Q: The target is the bacterial bacilliredoxin SAOUHSC_01610: MDMNFDLYMNGVVEQARNEIESAGYEQLTTAEDVDKVLKQDGTTLVMINSVCGCAGGIARPAASHALHYDVLPDRLVTVFAGQDKEATQRAREYFEGYAPSSPSFALVKDGKITEMIERHQIEGHDVMNVINQLQTLFNKYCEER

The starting design is a 63-residue minibinder: KYTAEELLRLVIRYAESDARDFVKNYGRKFSSSLSDDDLFLIFYYIFFNYYLDEHYDFLRRNQ

Folding the sequences together gives this model.
Amino acid sequence: MDMNFDLYMNGVVEQARNEIESAGYEQLTTAEDVDKVLKQDGTTLVMINSVCGCAGGIARPAASHALHYDVLPDRLVTVFAGQDKEATQRAREYFEGYAPSSPSFALVKDGKITEMIERHQIEGHDVMNVINQLQTLFNKYCEER
Amino acid sequence: KYTAEELLRLVIRYAESDARDFVKNYGRKFSSSLSDDDLFLIFYYIFFNYYLDEHYDFLRRNQ
């Protein structure tokens, strides 16, 4: 074996974290952090991050570009599926009725899930399609800034 | 709503898709000596186990 999976995988994970954080999403890494944010009044968009190809090629670009809009959630956060398992599992407990999927987006309003954009709505679609889905979700549940 | 069989099919499909993408995007950076087929199996095992754990937890909570 002439490779170091752990070292290289850590680099892939770090780059994915930096990309979504640079787009303005707060990384949540514990169940406590998830509760502090998701129980608040108002709207929170949760991006479920992942190392998979459609997360990097579609979901993260869409997460960034969808914010060029005048109707936005009050808060933007992310949990990293497969890496921050405690935080991801806790966030998914708010997504009542939705099977796990990553990448995905969940809009939480006043501590309760409204709608998700699940992996099957992301994988196989172009970035512009997912941007439109996000902005439709913002129009439906969020307020003009 | 999902049955256990439907969720398992999703796990398999997602793990296969992710492993294929990983070989394309990162395979040579992980190894210069392993074949693409060998790398696929390694990545498939990693992704399969991850998704299986998530879906298994979901089924337990929702039964």

How does it sit on the target?

A: All structures and binding effects here are computed, not measured. In the binder's first helix, Y14 and D18 meet target R119, while F22 lies against target M9 and V51. Loop residue F30 nestles among target M3, F5, Y8 and M9. In the second helix, E54 forms a salt bridge with target R92, and F58 covers target Y98, A99 and P100.

Q: What does Y14D do to the binder?

A: Predicted affinity rises sharply, making this mutant the running best. Tyrosine only rests against target R119, whereas aspartate also forms a salt bridge with it. That attraction probably outweighs repulsion from nearby target E123.

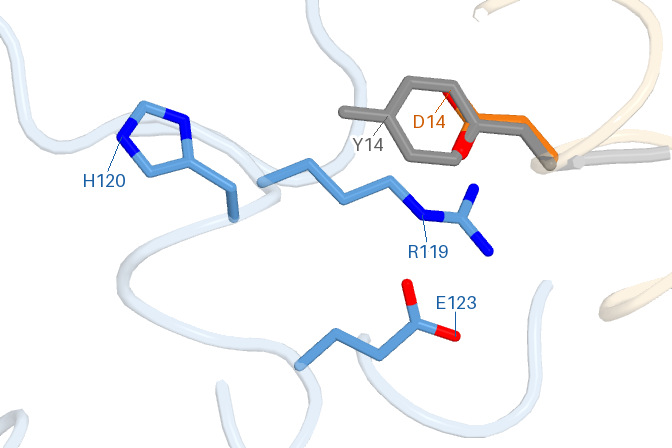
Y14D beside target R119, H120 and E123, with the old side chain gray, the new one orange and target residues blue. Each close-up shows one of several predicted models, with close polar atoms joined by dashes; some don't hold up in repeat predictions, and the text doesn't count them.

Q: Building on that, what about Y50H+D57N+F58M?

A: It is a predicted loss. Position 50 trades target G82 and K85 for A81, M58 loses target Y98, and position 57 still only grazes target Q89. Reduced aromatic packing may contribute, but no mutation is isolated.

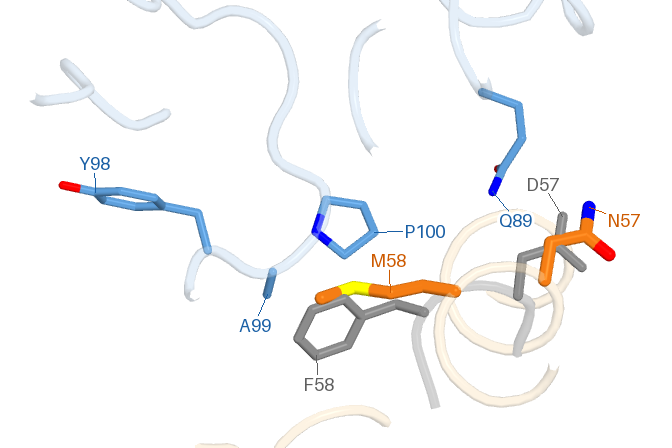
F58M and D57N with target Q89, Y98, A99 and P100.

Q: And E54D?

A: Predicted affinity decreases. Aspartate keeps both the salt bridge to target R92 and the contact with target P100, so the contacts don't explain the loss. Its shorter reach may strain the pairing.

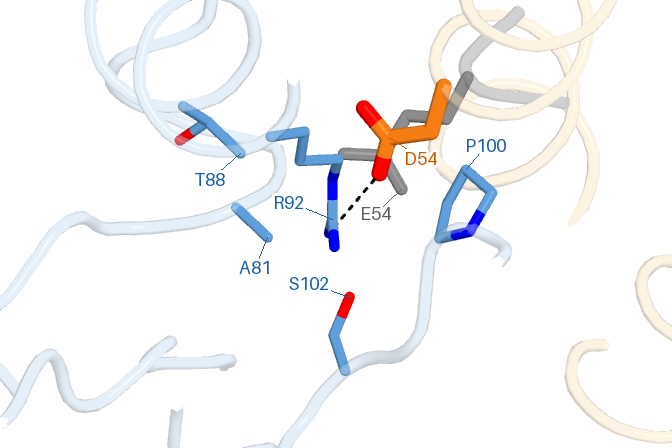
E54D near target R92 and P100.

Q: How does Y26H+K29P+I46N fare?

A: It is predicted to stabilize the complex and becomes the running best. H26 retains target V12 and adds a hydrogen bond to target Y8, which P29 engages more fully than lysine does. Position 46 stays against target F5. A closer fit around Y8 is a plausible cause, though the mutations share the credit.

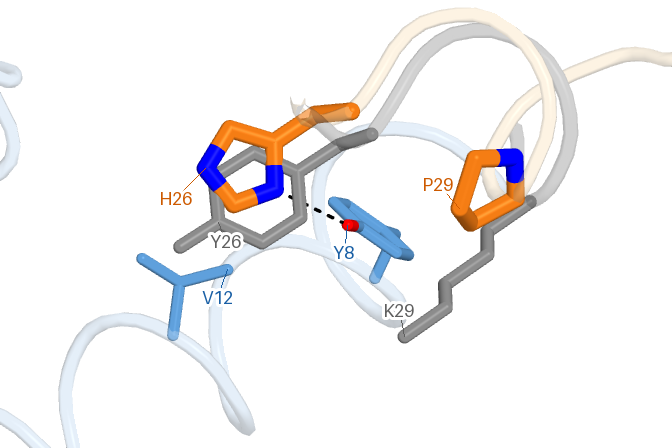
Y26H and K29P beside target Y8 and V12.

Q: What happens with D21Y+F30K+F58L?

A: Predicted affinity falls steeply, and the binder cannot be placed reliably. In the running best, D21 hydrogen-bonds to the backbone of target G53, F30 contacts target N4, F5 and Y8, and F58 spans target G97 to P100. Disturbing all three sites may remove too much support.

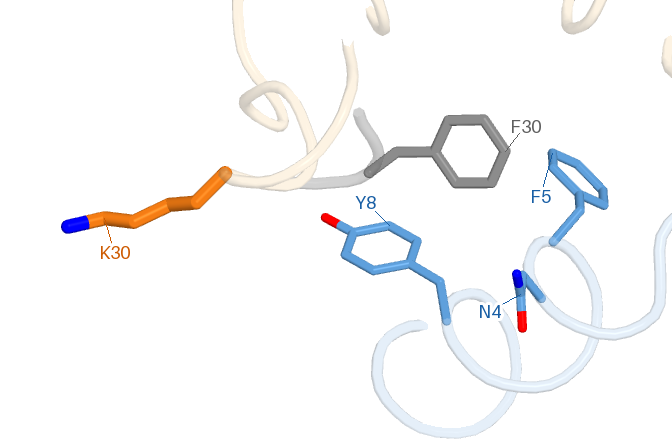
F30K, overlaid on the earlier design's pose, with target N4, F5 and Y8.

Q: What about L34S+H55Y+R61K?

A: This is computed to be strongly unfavorable. Position 61 shifts from target E93 to Q89, and binder Y50 loses target K85. Position 55 still meets target P100, and neither residue at 34 has a lasting target contact. These modest shifts don't readily explain so large a loss.

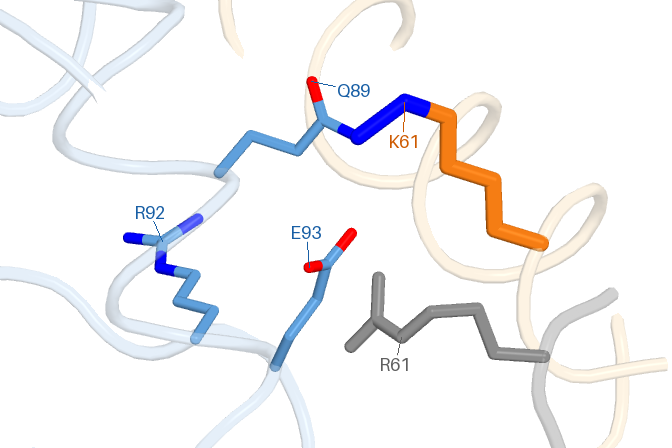
R61K near target Q89, R92 and E93.

Q: And D38E+Y50M?

A: Predicted affinity increases, and this becomes the running best. M50 keeps target G82 but gives up tyrosine's hydrogen bond to its backbone, along with contacts to target A81 and K85. Position 38 has no persistent partner either way. Flexible methionine might fit more comfortably, but the contacts leave the gain unexplained.

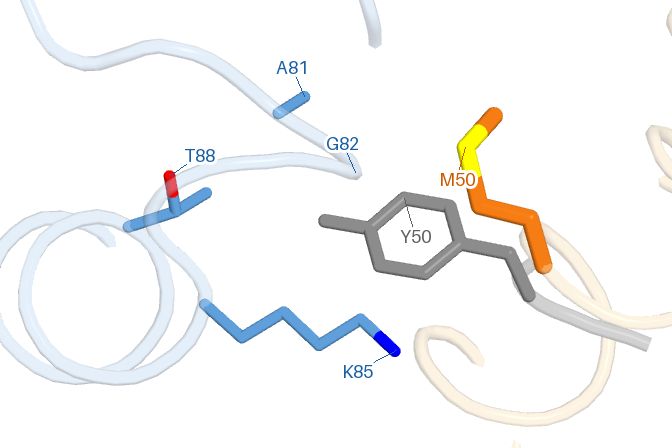
Y50M with target A81, G82, K85 and T88.

Q: What does F30Y+F58Y do?

A: It is predicted to destabilize the complex. Y30 keeps target Y8 but loses N4 and F5, while Y58 loses target Y98. The added hydroxyls may be awkward to bury where phenylalanine fits.

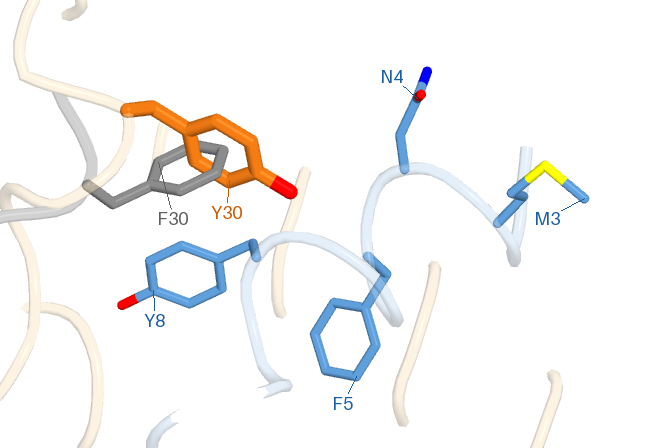
F30Y near target N4, F5 and Y8.

Q: How about H26F+F30R+E54H?

A: The result is a large predicted loss. F26 lacks histidine's hydrogen bond to target Y8 and loses target V12, R30 has no stable hold on the target, and H54 forfeits the salt bridge to target R92. Any of these could contribute.

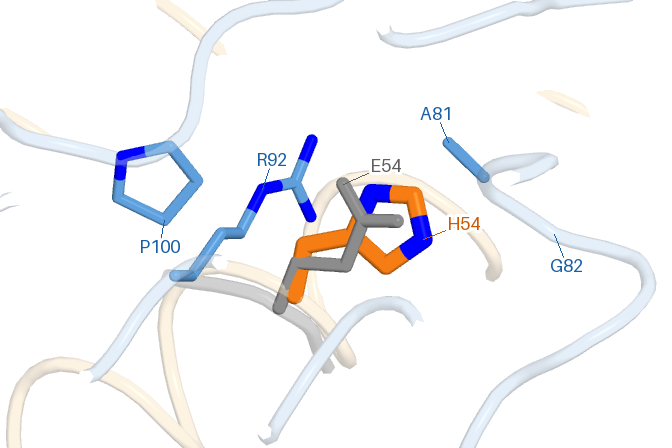
E54H beside target R92 and P100.

Q: What does S32P change?

A: Predicted affinity is essentially unchanged, so the running best keeps serine. Serine has no regular target contact and proline merely brushes target D2, suggesting a peripheral position.

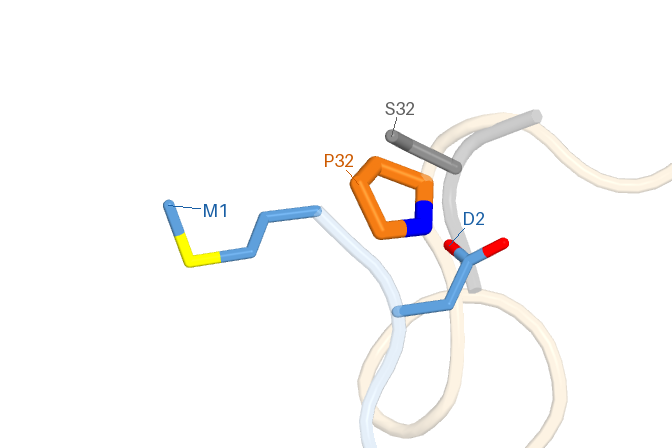
S32P near target M1 and D2.

Q: And D14E?

A: Predicted affinity falls. Glutamate still touches target R119, but the salt bridge disappears, as does the close approach to target E123. Since the charge is the same, its placement seems to matter.

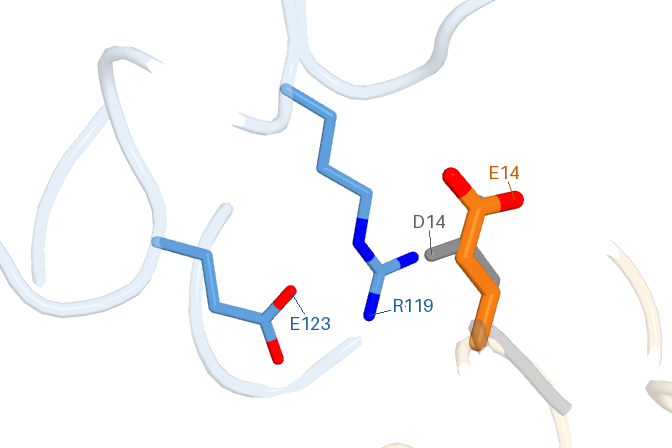
D14E with target R119 and E123.

Q: How does D14W+F30W+L34N compare?

A: It is predicted to destabilize the complex greatly. W14 lies against target S101 and R119 but cannot form a salt bridge. W30 keeps phenylalanine's partners, and N34 loses a faint contact with target D2. The missing charge pair is a likely contributor, though not isolated here.

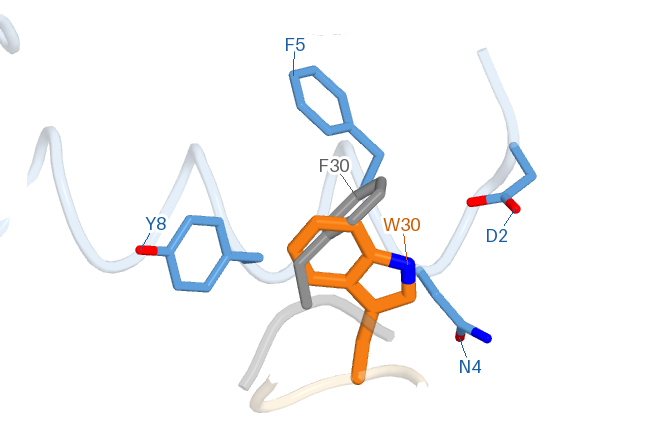
F30W near target N4, F5 and Y8, with the old binder overlaid on the new pose.

Q: What about H55A?

A: It is computed to be roughly neutral, and histidine stays. Alanine gives up most of the contact with target P100, which suggests that this contact adds little.

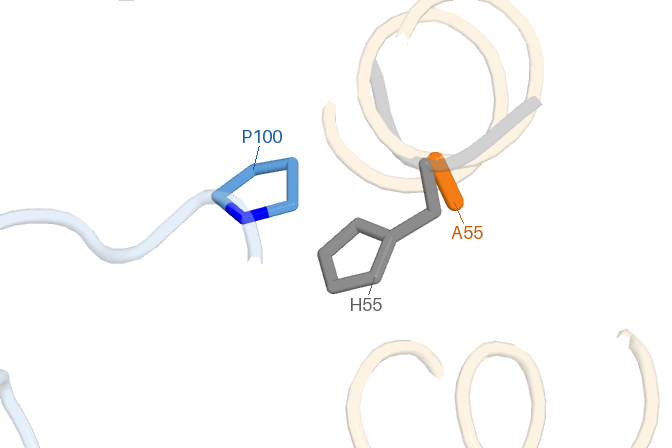
H55A beside target P100.

Q: What comes of D14Y+N46I?

A: Predicted affinity decreases sharply. Both mutations restore starting residues. Position 46 still contacts target F5, but Y14 loses the salt bridge to target R119, and binder F30 loses target N4. This mirrors the large predicted gain from Y14D alone.

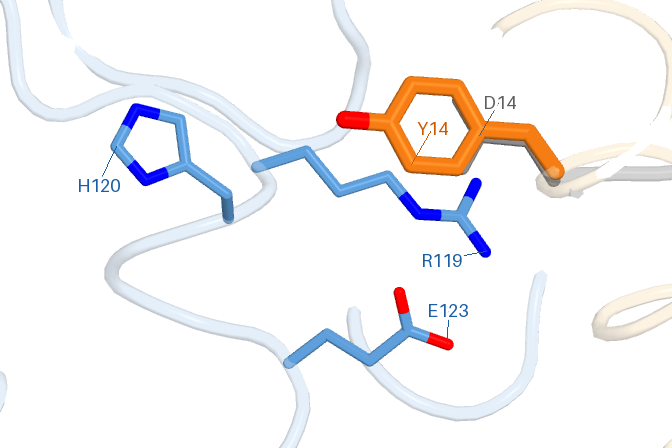
D14Y with target R119, H120 and E123.

Q: And N46I+E54D?

A: This mutant is computed to be unfavorable. I46 remains on target F5 and D54 still pairs with target R92, so no broken contact accounts for it. The outcome agrees with E54D alone, leaving the role of position 46 unresolved.

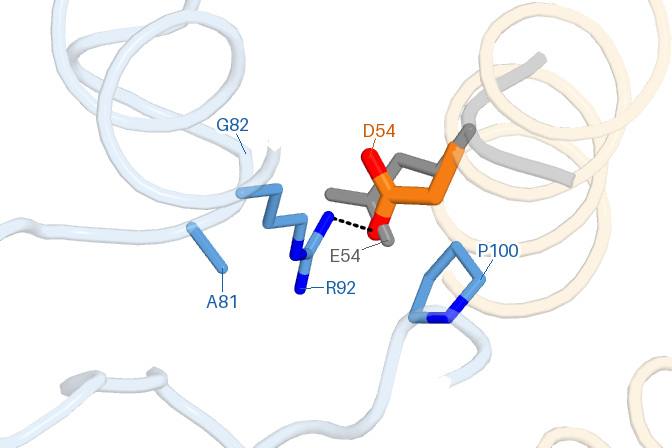
E54D among target A81, G82, R92 and P100.

Q: What does R13K do?

A: Predicted affinity holds about level, and the running best keeps arginine. Neither side chain consistently reaches the target, and the positive charge is conserved.

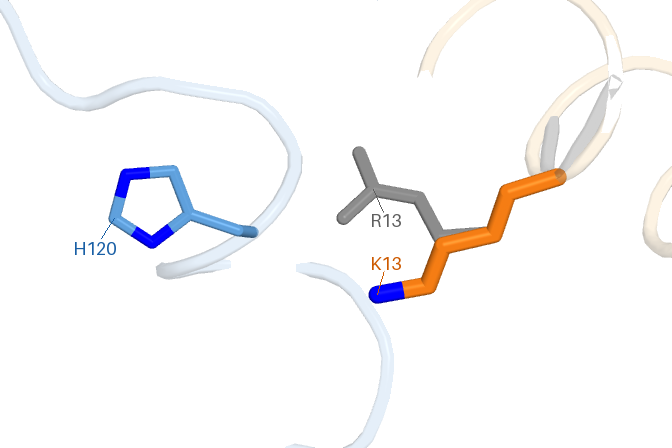
R13K with target H120.

Q: Which design is best overall?

A: The one carrying Y14D+Y26H+K29P+D38E+I46N+Y50M, a large predicted gain over the start with a confidently modelled interface: KYTAEELLRLVIRDAESDARDFVKNHGRPFSSSLSDDELFLIFYYNFFNMYLDEHYDFLRRNQ

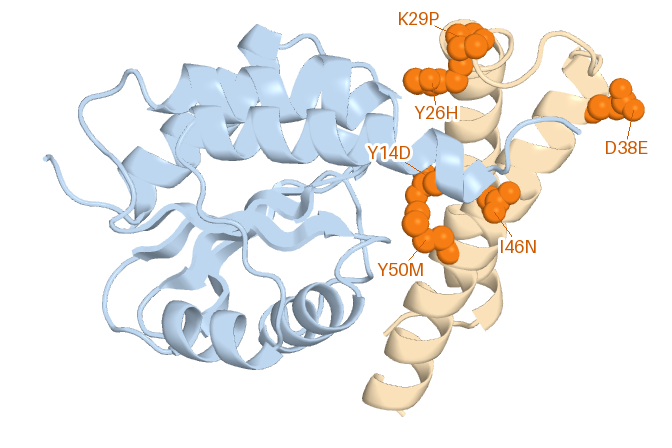
The final complex, target pale blue and binder pale orange, with side chains that differ from the start as orange spheres.

Q: What does this target want from a binder?

A: The predictions favor acids of particular lengths facing its arginines: aspartate at binder position 14 for target R119, and glutamate at 54 for target R92. Single mutations support both. Binder D18 and Y51 also engage R119, while F22, F43 and F47 cover nonpolar target surface, though none of these is varied.

Evidence from combined mutations favors phenylalanine at 30, against target F5 and Y8, and at 58, against target Y98 to P100. It also supports H26 and P29 around target Y8, and M50 on target G82. Binder positions 13, 32 and 55 tolerate the substitutions tried.

The predictions argue against aromatic residues at 14, exchanging aspartate and glutamate at 14 or 54 and, less certainly, replacing F30 or F58, especially with a positive charge at 30.